Designing a nanobody against a bacterial endonuclease

A cysteine, set between a valine and a leucine at the start of a strand, marks the site on this bacterial endonuclease, with helices on either side. Every complex here is a computed model, and every effect on binding is judged from those models rather than measured.

Target sequence: MTWHLYILRCCDGSLYTGIARDLQRRLHEHNHGARGARYTRSRRPVCLAYSERFESHGEALRREHQVKRMRREQKLALIRNPGLG

Starting nanobody: DVQLVESGGGLVQPGGSLRLSCAASGRTYLTPLMGWFRQAPGKAREFVVAIRRFGDSYDAVSLEGRFTISRDNAKNTVYLQINSLRPEDTAVYYCASGLVTSRSGLPTESGYDYWGQGTLVTVSS

Structure prediction before any mutation:
């Protein structure tokens, strides 16, 4: 089962990290309606800045935890020059 | 959905230059990765170059730096500058976009979810 770790760039330039199975549906939710996150709802529009694919939920969760602990500068470096995904 | 429309193909002389464009429309927040592939007559479609919305480009080493990609995020458009054109560059050039920006997906067709219809580049002698 494919899972994605993703980073969004919000309209104010802030970054949001999440995971999802259906990345296209999740991005739609972030930009429309009430099913997105509170953080991104007030900062629309948002766009997909970075993503990694994983074969398991557990791998995606571990990666999400790692990325959420990164400083903004580290997240920007990841977005600009990602390693192997 | 994302729609991709290529333009700028045509007939050019060897040694010349050409600039292709690919305009994205629809759900353009789903285009973190955009790239170019090409298919010469009788050959498999091959990777040319890709660019991330916020980051570096990646090109096929065999093309010797003759192909340069750029991106205008405000217009949701990528451009392919082709220099020092050779007869073997004759192909249909396809724009593609994908969701995964890690390096493992960039050079393979399976890393791209949306494709344009292609634009023909012919290099005559």
């Amino acid at each position: 089962m494919t899972w994605h770790l993703y980073i969004l760039r919000c309209c104010d330039g802030s970054l949001y990290t999440g995971i999802a199975r259906d990345l296209q549906r999740r991005l739609h939710e972030h930009n429309h309606g009430a099913r997105g996150a509170r953080y991104t709802r007030s900062r629309r529009p948002v766009c997909l800045a970075y993503s990694e694919r994983f074969e398991s939920h557990g791998e995606a969760l571990r990666r999400e935890h790692q990325v959420k602990r990164m400083r903004r500068e580290q997240k920007l470096a990841l977005i600009r020059n990602p390693g192997l995904g | 959905d994302v729609q991709l429309v290529e333009s700028g193909g045509g007939l050019v002389q060897p040694g010349g230059s050409l600039r292709l464009s690919c305009a994205a429309s629809g759900r353009t927040y789903l285009t973190p990765l955009m790239g170019w592939f090409r298919q010469a007559p009788g050959k498999a479609r091959e990777f040319v170059v890709a660019i991330r919305r916020f980051g570096d480009s990646y090109d096929a080493v065999s093309l010797e730096g003759r192909f340069t990609i750029s991106r205008d995020n405000a217009k949701n458009t990528v451009y392919l500058q082709i220099n020092s054109l050779r007869p073997e560059d004759t192909a249909v050039y396809y724009c593609a976009s994908g969701l995964v920006t890690s390096r493992s997906g960039l050079p393979t067709e399976s890393g791209y979810d949306y494709w344009g219809q292609g634009t023909l580049v012919t290099v005559s002698s």

Numbering runs sequentially along each chain, without an antibody scheme. Each trial makes its substitutions in the running best nanobody, initially the starting design.

What do p.Leu30Phe in CDR1 and p.Ser104Asp in CDR3 do? Prediction: they impair binding. Binder Leu30 rests against target Gln24 and Leu27, while binder Ser104 has no steady contact. The variant cannot be placed reliably, perhaps because a rigid ring fits that helix less well than leucine.

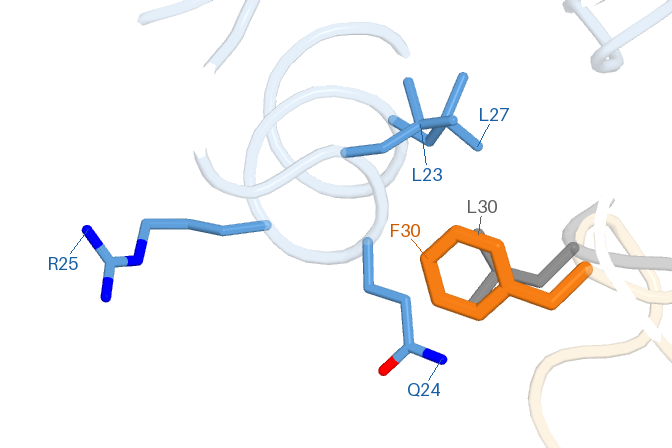
Position 30 with p.Leu30Phe near target Gln24 and Leu27, with the old side chain gray, the new one orange and target residues blue. Here and below, any dashes link polar atoms that lie close in one sampled model; the text goes by what most predictions agree on, which may be fewer bonds.

How do p.Pro32His in CDR1 and p.Thr101Met in CDR3 fare? Prediction: computed binding goes down. Binder Pro32 lies against target Leu48, and binder Thr101 hydrogen-bonds to the backbone of target Ser51. Methionine lacks threonine's hydroxyl and histidine is bulkier than proline, so either could explain the uncertain docking.

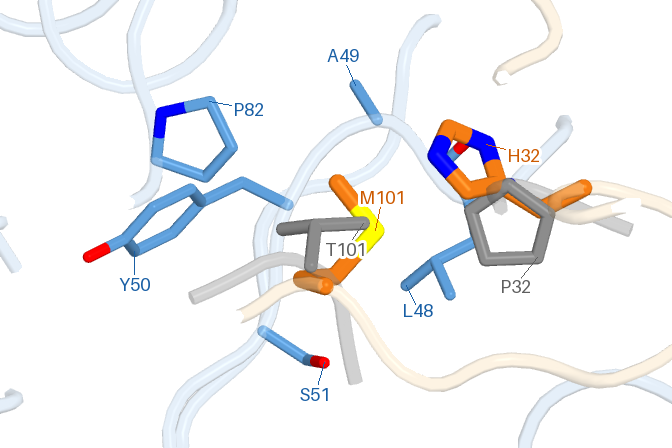
The substitutions p.Thr101Met and p.Pro32His beside target Leu48 and Ser51.

What follows from p.Tyr29Glu in CDR1 with p.Arg103Asn in CDR3? Prediction: affinity is higher, and this becomes the running best. Binder Glu29 gives up tyrosine's contacts with target His28, Asn31 and His32, but keeps Leu27, Cys47 and a backbone hydrogen bond to Leu48. Binder Asn103 shifts from target Asn81 and Pro82 to Gly83 and Leu84, and binder Arg27 gains a hydrogen bond to the target Gln24 backbone. Reduced positive charge may suit this arginine-rich target, though neither substitution is tested alone.

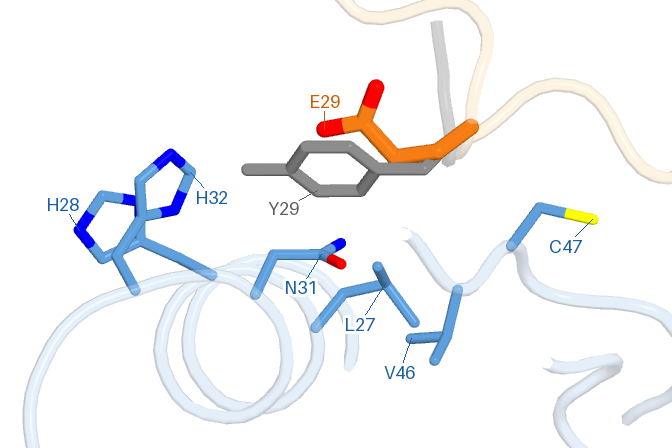
The substitution p.Tyr29Glu among target Leu27, His28, Asn31, His32 and Cys47.

What about p.Arg52Glu in CDR2 and p.Leu99Phe in CDR3? Prediction: a large loss, with no dependable placement. Binder Arg52 leans on target Pro82, while binder Leu99 touches target Leu23 and Leu48 and hydrogen-bonds to Ser51 through its backbone. The charge reversal or the larger ring could be responsible.

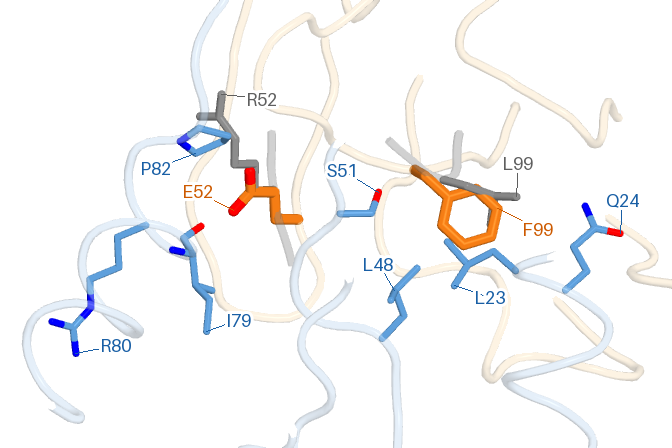
The substitutions p.Leu99Phe and p.Arg52Glu near target Leu23, Leu48 and Pro82.

How does the design respond to p.Glu29Asp and, in CDR3, p.Tyr114His? Prediction: affinity is lower. Binder Asp29 retains glutamate's contacts and adds a hydrogen bond to target Asn31. However, target Gln24 loses its hydrogen bonds from binder positions 114 and 27, which may outweigh that addition.

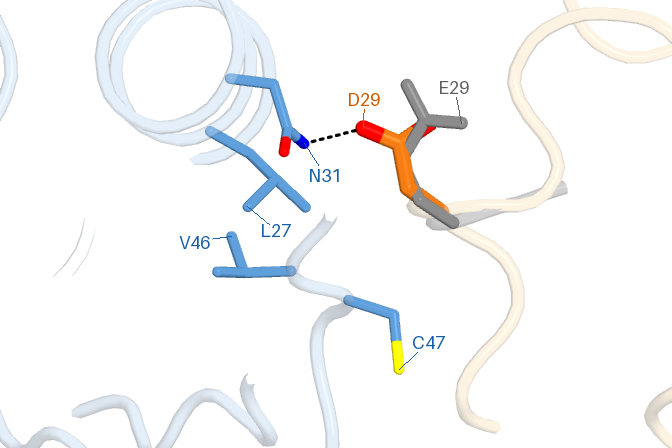
The substitution p.Glu29Asp beside target Leu27, Asn31 and Cys47.

What comes of p.Tyr58Arg in CDR2 and p.Ser102Gly in CDR3? Prediction: computed binding goes up, and both are carried forward. Neither residue at binder position 58 has a steady contact here, and binder Gly102 keeps serine's backbone hydrogen bond to target Ser51. Binder Leu99 leaves target Leu23, and binder Asn103 loses its bond to target Gly83, so the contacts do not explain the result.

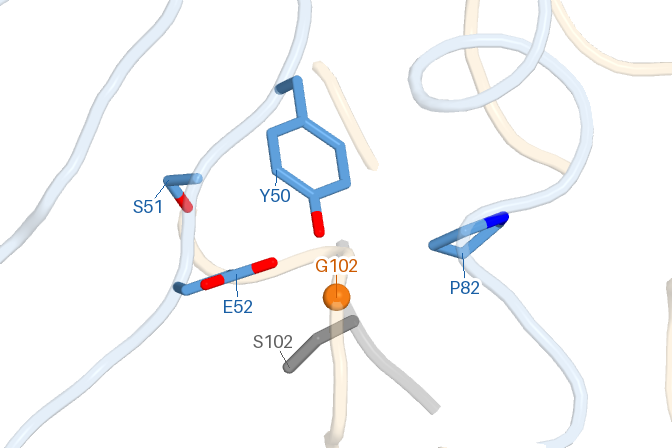
The substitution p.Ser102Gly near target Tyr50, Ser51 and Glu52.

What is the effect of p.Gly55Asp in CDR2 with p.Tyr114Thr? Prediction: the pair impairs binding. Like glycine, binder Asp55 only grazes target Arg80, although binder Arg52 now engages that residue. Target Gln24 loses both the hydrogen bond from binder position 114 and contact with binder Leu99. Threonine, like histidine, is probably too short to replace tyrosine.

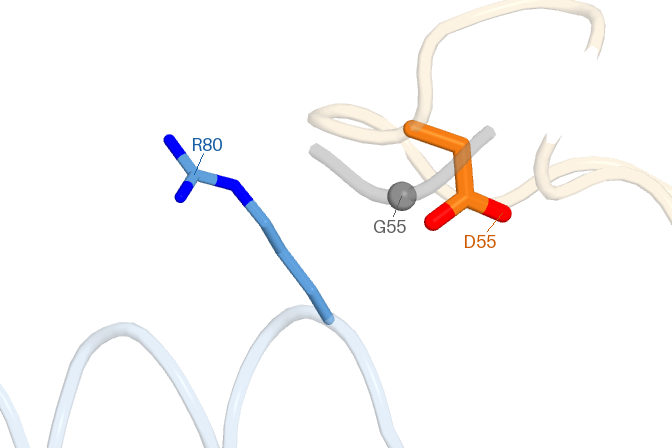
The substitution p.Gly55Asp next to target Arg80.

How do the CDR2 neighbors p.Arg53Ser and p.Phe54Gln perform? Prediction: computed binding drops sharply, and the docking is unresolved. Binder Arg53 lies along target Cys47 and hydrogen-bonds to the Leu48 backbone, while binder Phe54 nestles among target Arg9, Cys47, Ala49 and Ile79. Serine lacks the reach, and polar glutamine seems ill suited to that largely nonpolar patch.

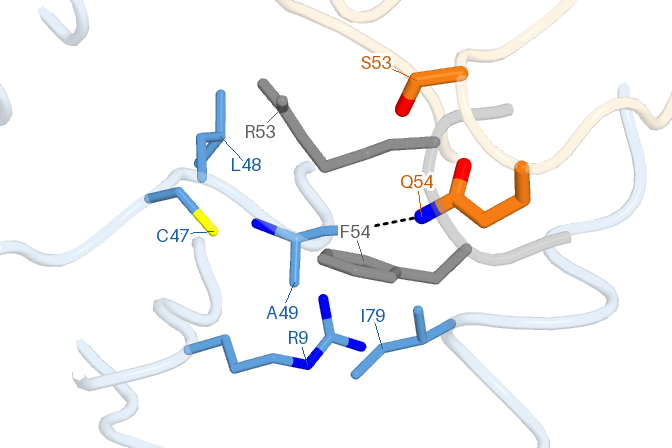
The substitutions p.Phe54Gln and p.Arg53Ser by target Arg9, Cys47, Leu48, Ala49 and Ile79.

What happens with p.Thr101Leu and p.Gly102Ile? Prediction: affinity is far lower. Binder Thr101 and Gly102 both pair with the backbone of target Ser51, and the threonine side chain adds a hydrogen bond. No trustworthy complex emerges, plausibly because these bulky hydrophobic residues remove the hydroxyl and crowd the strand pairing.

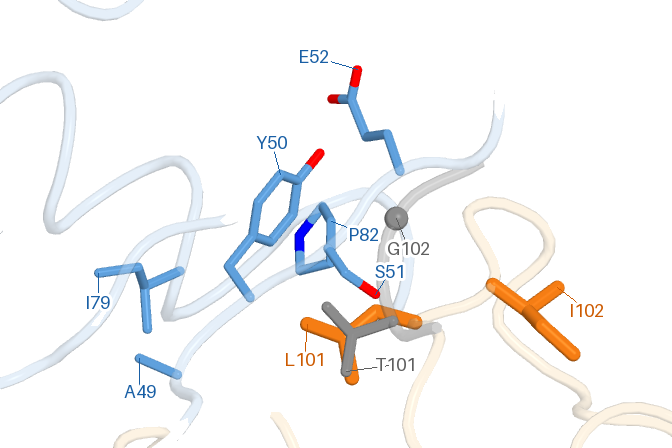
The substitutions p.Thr101Leu and p.Gly102Ile near target Tyr50, Ser51 and Glu52.

Where does p.Leu30Phe lead when joined by p.Leu99Gly? Prediction: a large loss. Both binder leucines touch target Gln24, with Leu30 also meeting target Leu27 and Leu99 meeting target Leu48. Glycine removes one nonpolar side chain while phenylalanine enlarges the other, which may be why the variant finds no settled position.

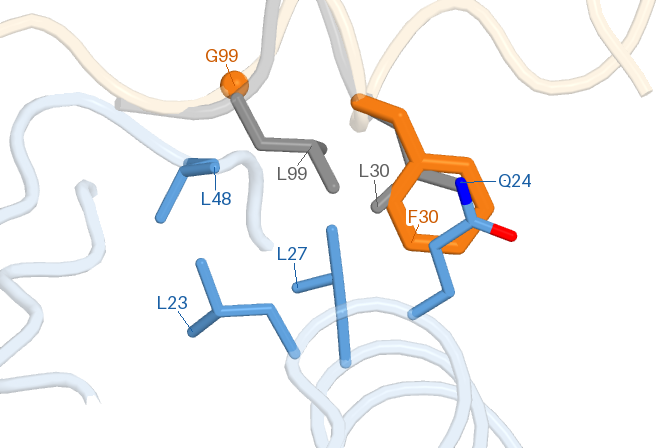
The substitutions p.Leu30Phe and p.Leu99Gly among target Leu23, Gln24, Leu27 and Leu48.

What do p.Glu29Val and, in CDR2, p.Asp59Tyr bring? Prediction: they strongly impair binding. Binder Val29 loses all of glutamate's steady contacts, and binder position 59 has none before or after. CDR1 shifts, bringing binder Leu30 against target Leu23 and Leu48, while binder Arg53 lets go of target Cys47 and Leu48. Branched valine may disturb the loop's backbone pairing.

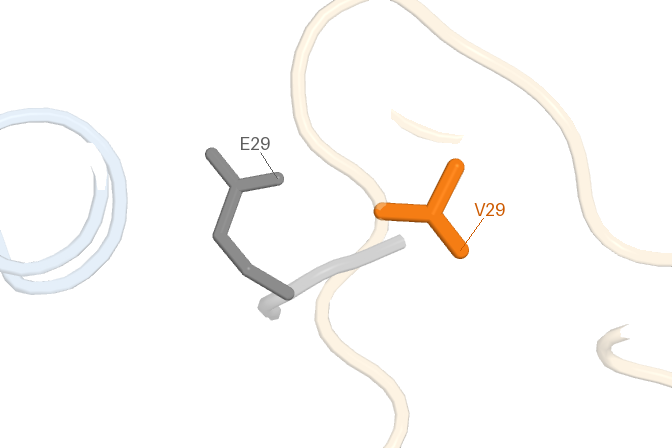
The substitution p.Glu29Val, with the old binder laid onto the new pose and no target residue close enough to draw.

How does p.Phe54Trp fare alongside p.Ser110Thr in CDR3? Prediction: computed binding falls steeply. Binder Trp54 keeps target Cys47 and Ala49 but loses Arg9 and Ile79. Binder position 110 has no steady contact either way, so a poor fit of the larger ring is the likelier cause.

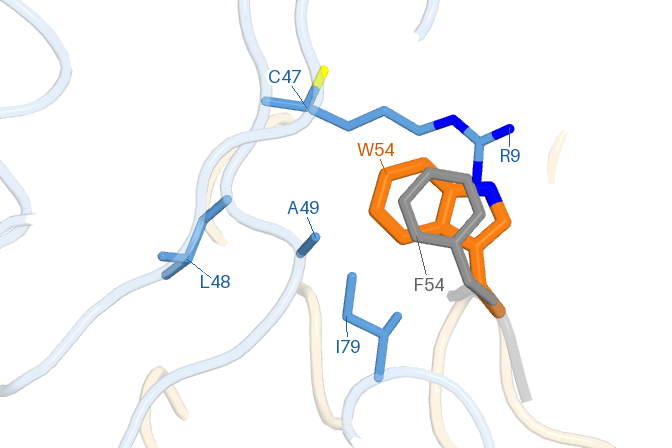
The substitution p.Phe54Trp near target Arg9, Cys47, Ala49 and Ile79.

What results from p.Pro32Gly and, in CDR3, p.Val100Gly? Prediction: affinity is much lower, and the binder's position is uncertain. Binder Pro32 covers target Leu48, and binder Val100 rests on target Glu52 and Arg53. Glycines remove that packing and probably loosen both loops.

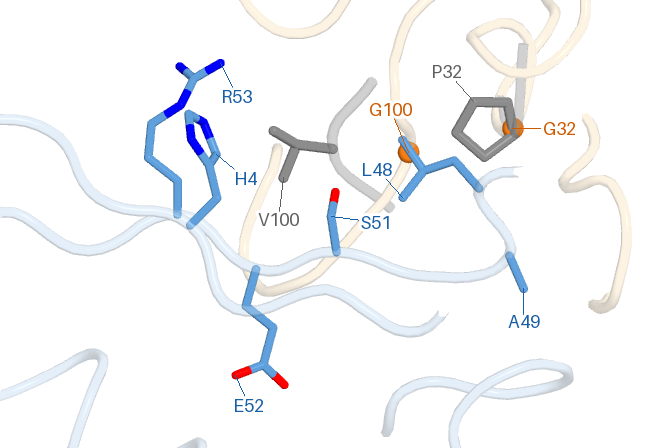
The variant with p.Val100Gly and p.Pro32Gly laid onto the earlier pose, near target Leu48, Glu52 and Arg53.

What about p.Arg52Lys with p.Thr101Pro? Prediction: binding goes down. Binder Lys52 trades contact with target Pro82 for hydrogen bonds to the backbone of target Leu78 and Asn81. Binder Pro101, lacking both a hydroxyl and an amide hydrogen, loses threonine's bonds to target Ser51, which may be the greater cost. Binder Leu99 also leaves target Gln24.

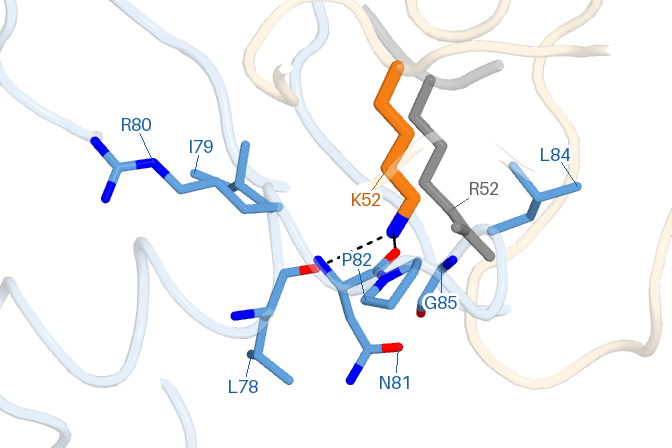
The substitution p.Arg52Lys beside target Leu78, Asn81 and Pro82.

How do p.Pro32Val and p.Phe54Leu compare with the running best? Prediction: a large loss. Binder Val32 still touches target Leu48, but binder Leu54 no longer reaches target Ile79. Despite new contacts in CDR3, binder Glu29 detaches from target Cys47 and Leu48, and binder Arg27 loses its bond to target Gln24. Nonpolar character alone appears insufficient without the matching shape.

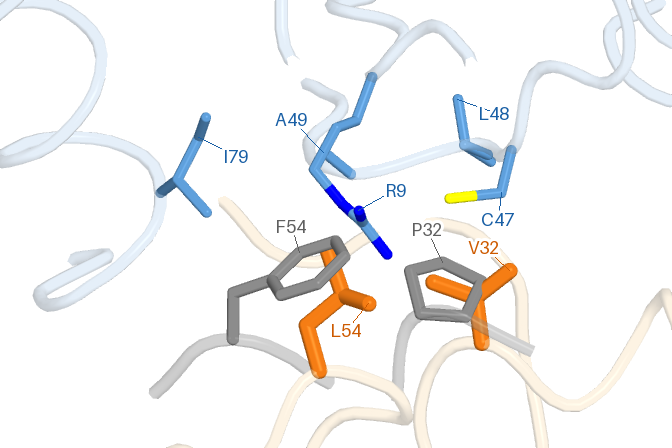
The substitutions p.Phe54Leu and p.Pro32Val near target Cys47, Leu48 and Ile79.

What follows from p.Arg52Tyr and p.Asp56Asn in CDR2? Prediction: they improve binding and enter the running best. Binder Tyr52 stays against target Pro82, and aromatic rings often stack well on proline. Binder Asp56 has no steady contact by this stage, whereas Asn56 hydrogen-bonds to target Asn81 and pairs backbones with target Arg80. Binder Thr101 gains contact with target Pro82 and another bond to Ser51, though binder Leu99 leaves target Leu48. Either substitution may contribute.

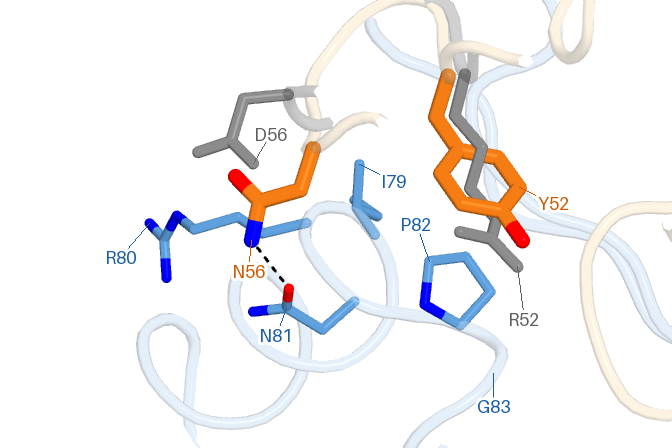
The substitutions p.Arg52Tyr and p.Asp56Asn by target Arg80, Asn81 and Pro82.

What do p.Tyr52Arg and p.Arg58Leu do? Prediction: affinity is far lower. Binder positions 52 and 58 still touch target Pro82 and Leu84, respectively, and binder Leu99 regains target Leu23 and Leu48. Binder Thr101 loses its recently added contacts, suggesting that Tyr52 supports them, although position 58 also changes.

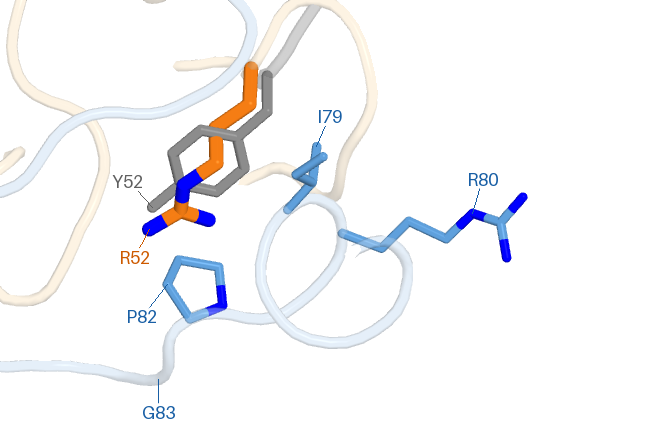
The substitution p.Tyr52Arg near target Arg80 and Pro82.

How does CDR1 respond to p.Glu29Met and p.Pro32Met? Prediction: computed binding goes down greatly, with no convincing docking. Binder Glu29 and Pro32 together hold target Leu27, Cys47 and Leu48. Flexible methionines remove a charge and a backbone constraint, either of which might matter.

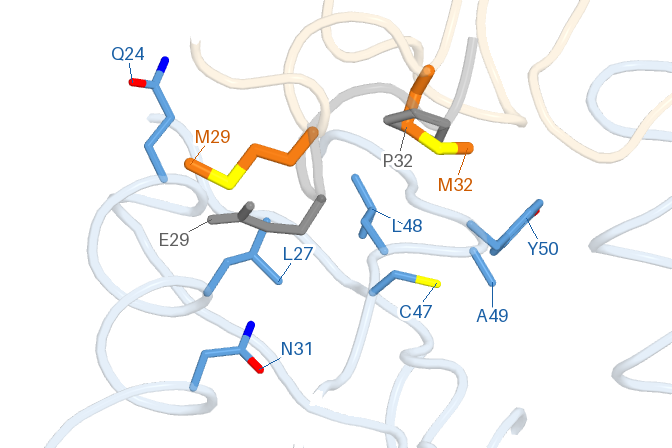
The substitutions p.Glu29Met and p.Pro32Met among target Leu27, Cys47 and Leu48.

What comes of p.Gly55Val and p.Val100Asn? Prediction: the pair greatly impairs binding. Binder Val55 loses glycine's light touch on target Ile79 and Arg80, and binder Asn100 keeps target Arg53 but loses Glu52. Binder Arg53 also leaves target Cys47, and binder Asn56 loses its bond to target Arg80, hinting that valine distorts the CDR2 turn.

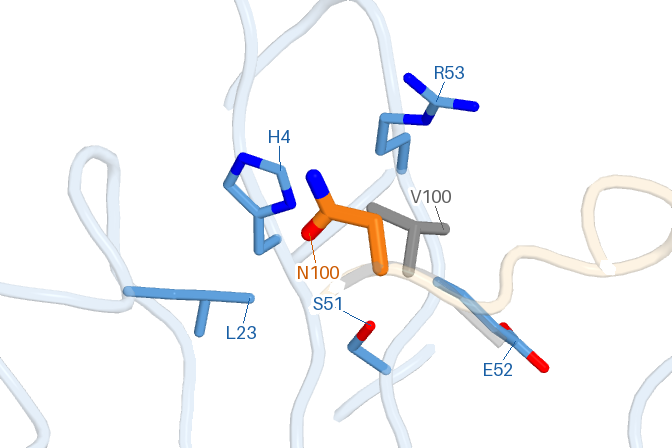
The substitution p.Val100Asn near target Glu52 and Arg53.

The best design overall carries p.Tyr29Glu, p.Arg52Tyr, p.Asp56Asn, p.Tyr58Arg, p.Ser102Gly and p.Arg103Asn. Its interface is modelled with confidence, and its predicted binding is far better than the starting design's.

Final nanobody: DVQLVESGGGLVQPGGSLRLSCAASGRTELTPLMGWFRQAPGKAREFVVAIYRFGNSRDAVSLEGRFTISRDNAKNTVYLQINSLRPEDTAVYYCASGLVTGNSGLPTESGYDYWGQGTLVTVSS

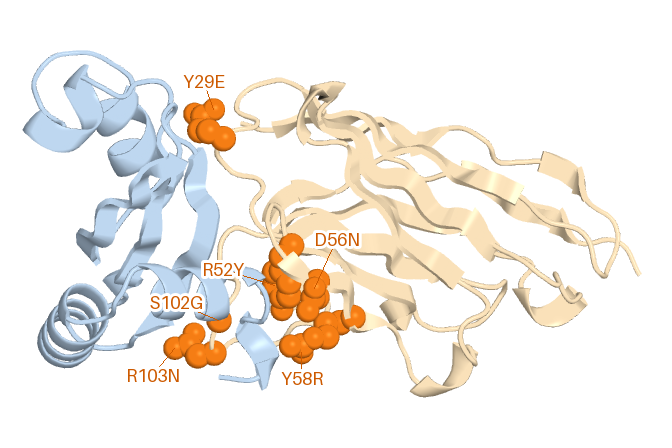
The final complex, with the target pale blue, the binder pale orange and side chains that differ from the start as orange spheres.

What does this target want from a binder? With the caution that every substitution is tested in a pair, the predictions favor hydrogen bonds to its strand backbone, from binder Glu29 and Arg53 to target Leu48 and from binder Thr101 and Gly102 to target Ser51. Around these they favor closely fitted nonpolar side chains: binder Phe54 between target Cys47 and Ile79, Pro32 on target Leu48, Leu30 and Leu99 by target Gln24, and Val100 on target Glu52 and Arg53. At the edges, they favor a binder ring at 52 against target Pro82, an amide at 56 for target Asn81, and Tyr114 reaching target Gln24.

The predictions argue against resizing Phe54 or either leucine, replacing Pro32, removing the hydroxyl at 101, shortening 114, and putting bulk at the binder's glycines 55 and 102.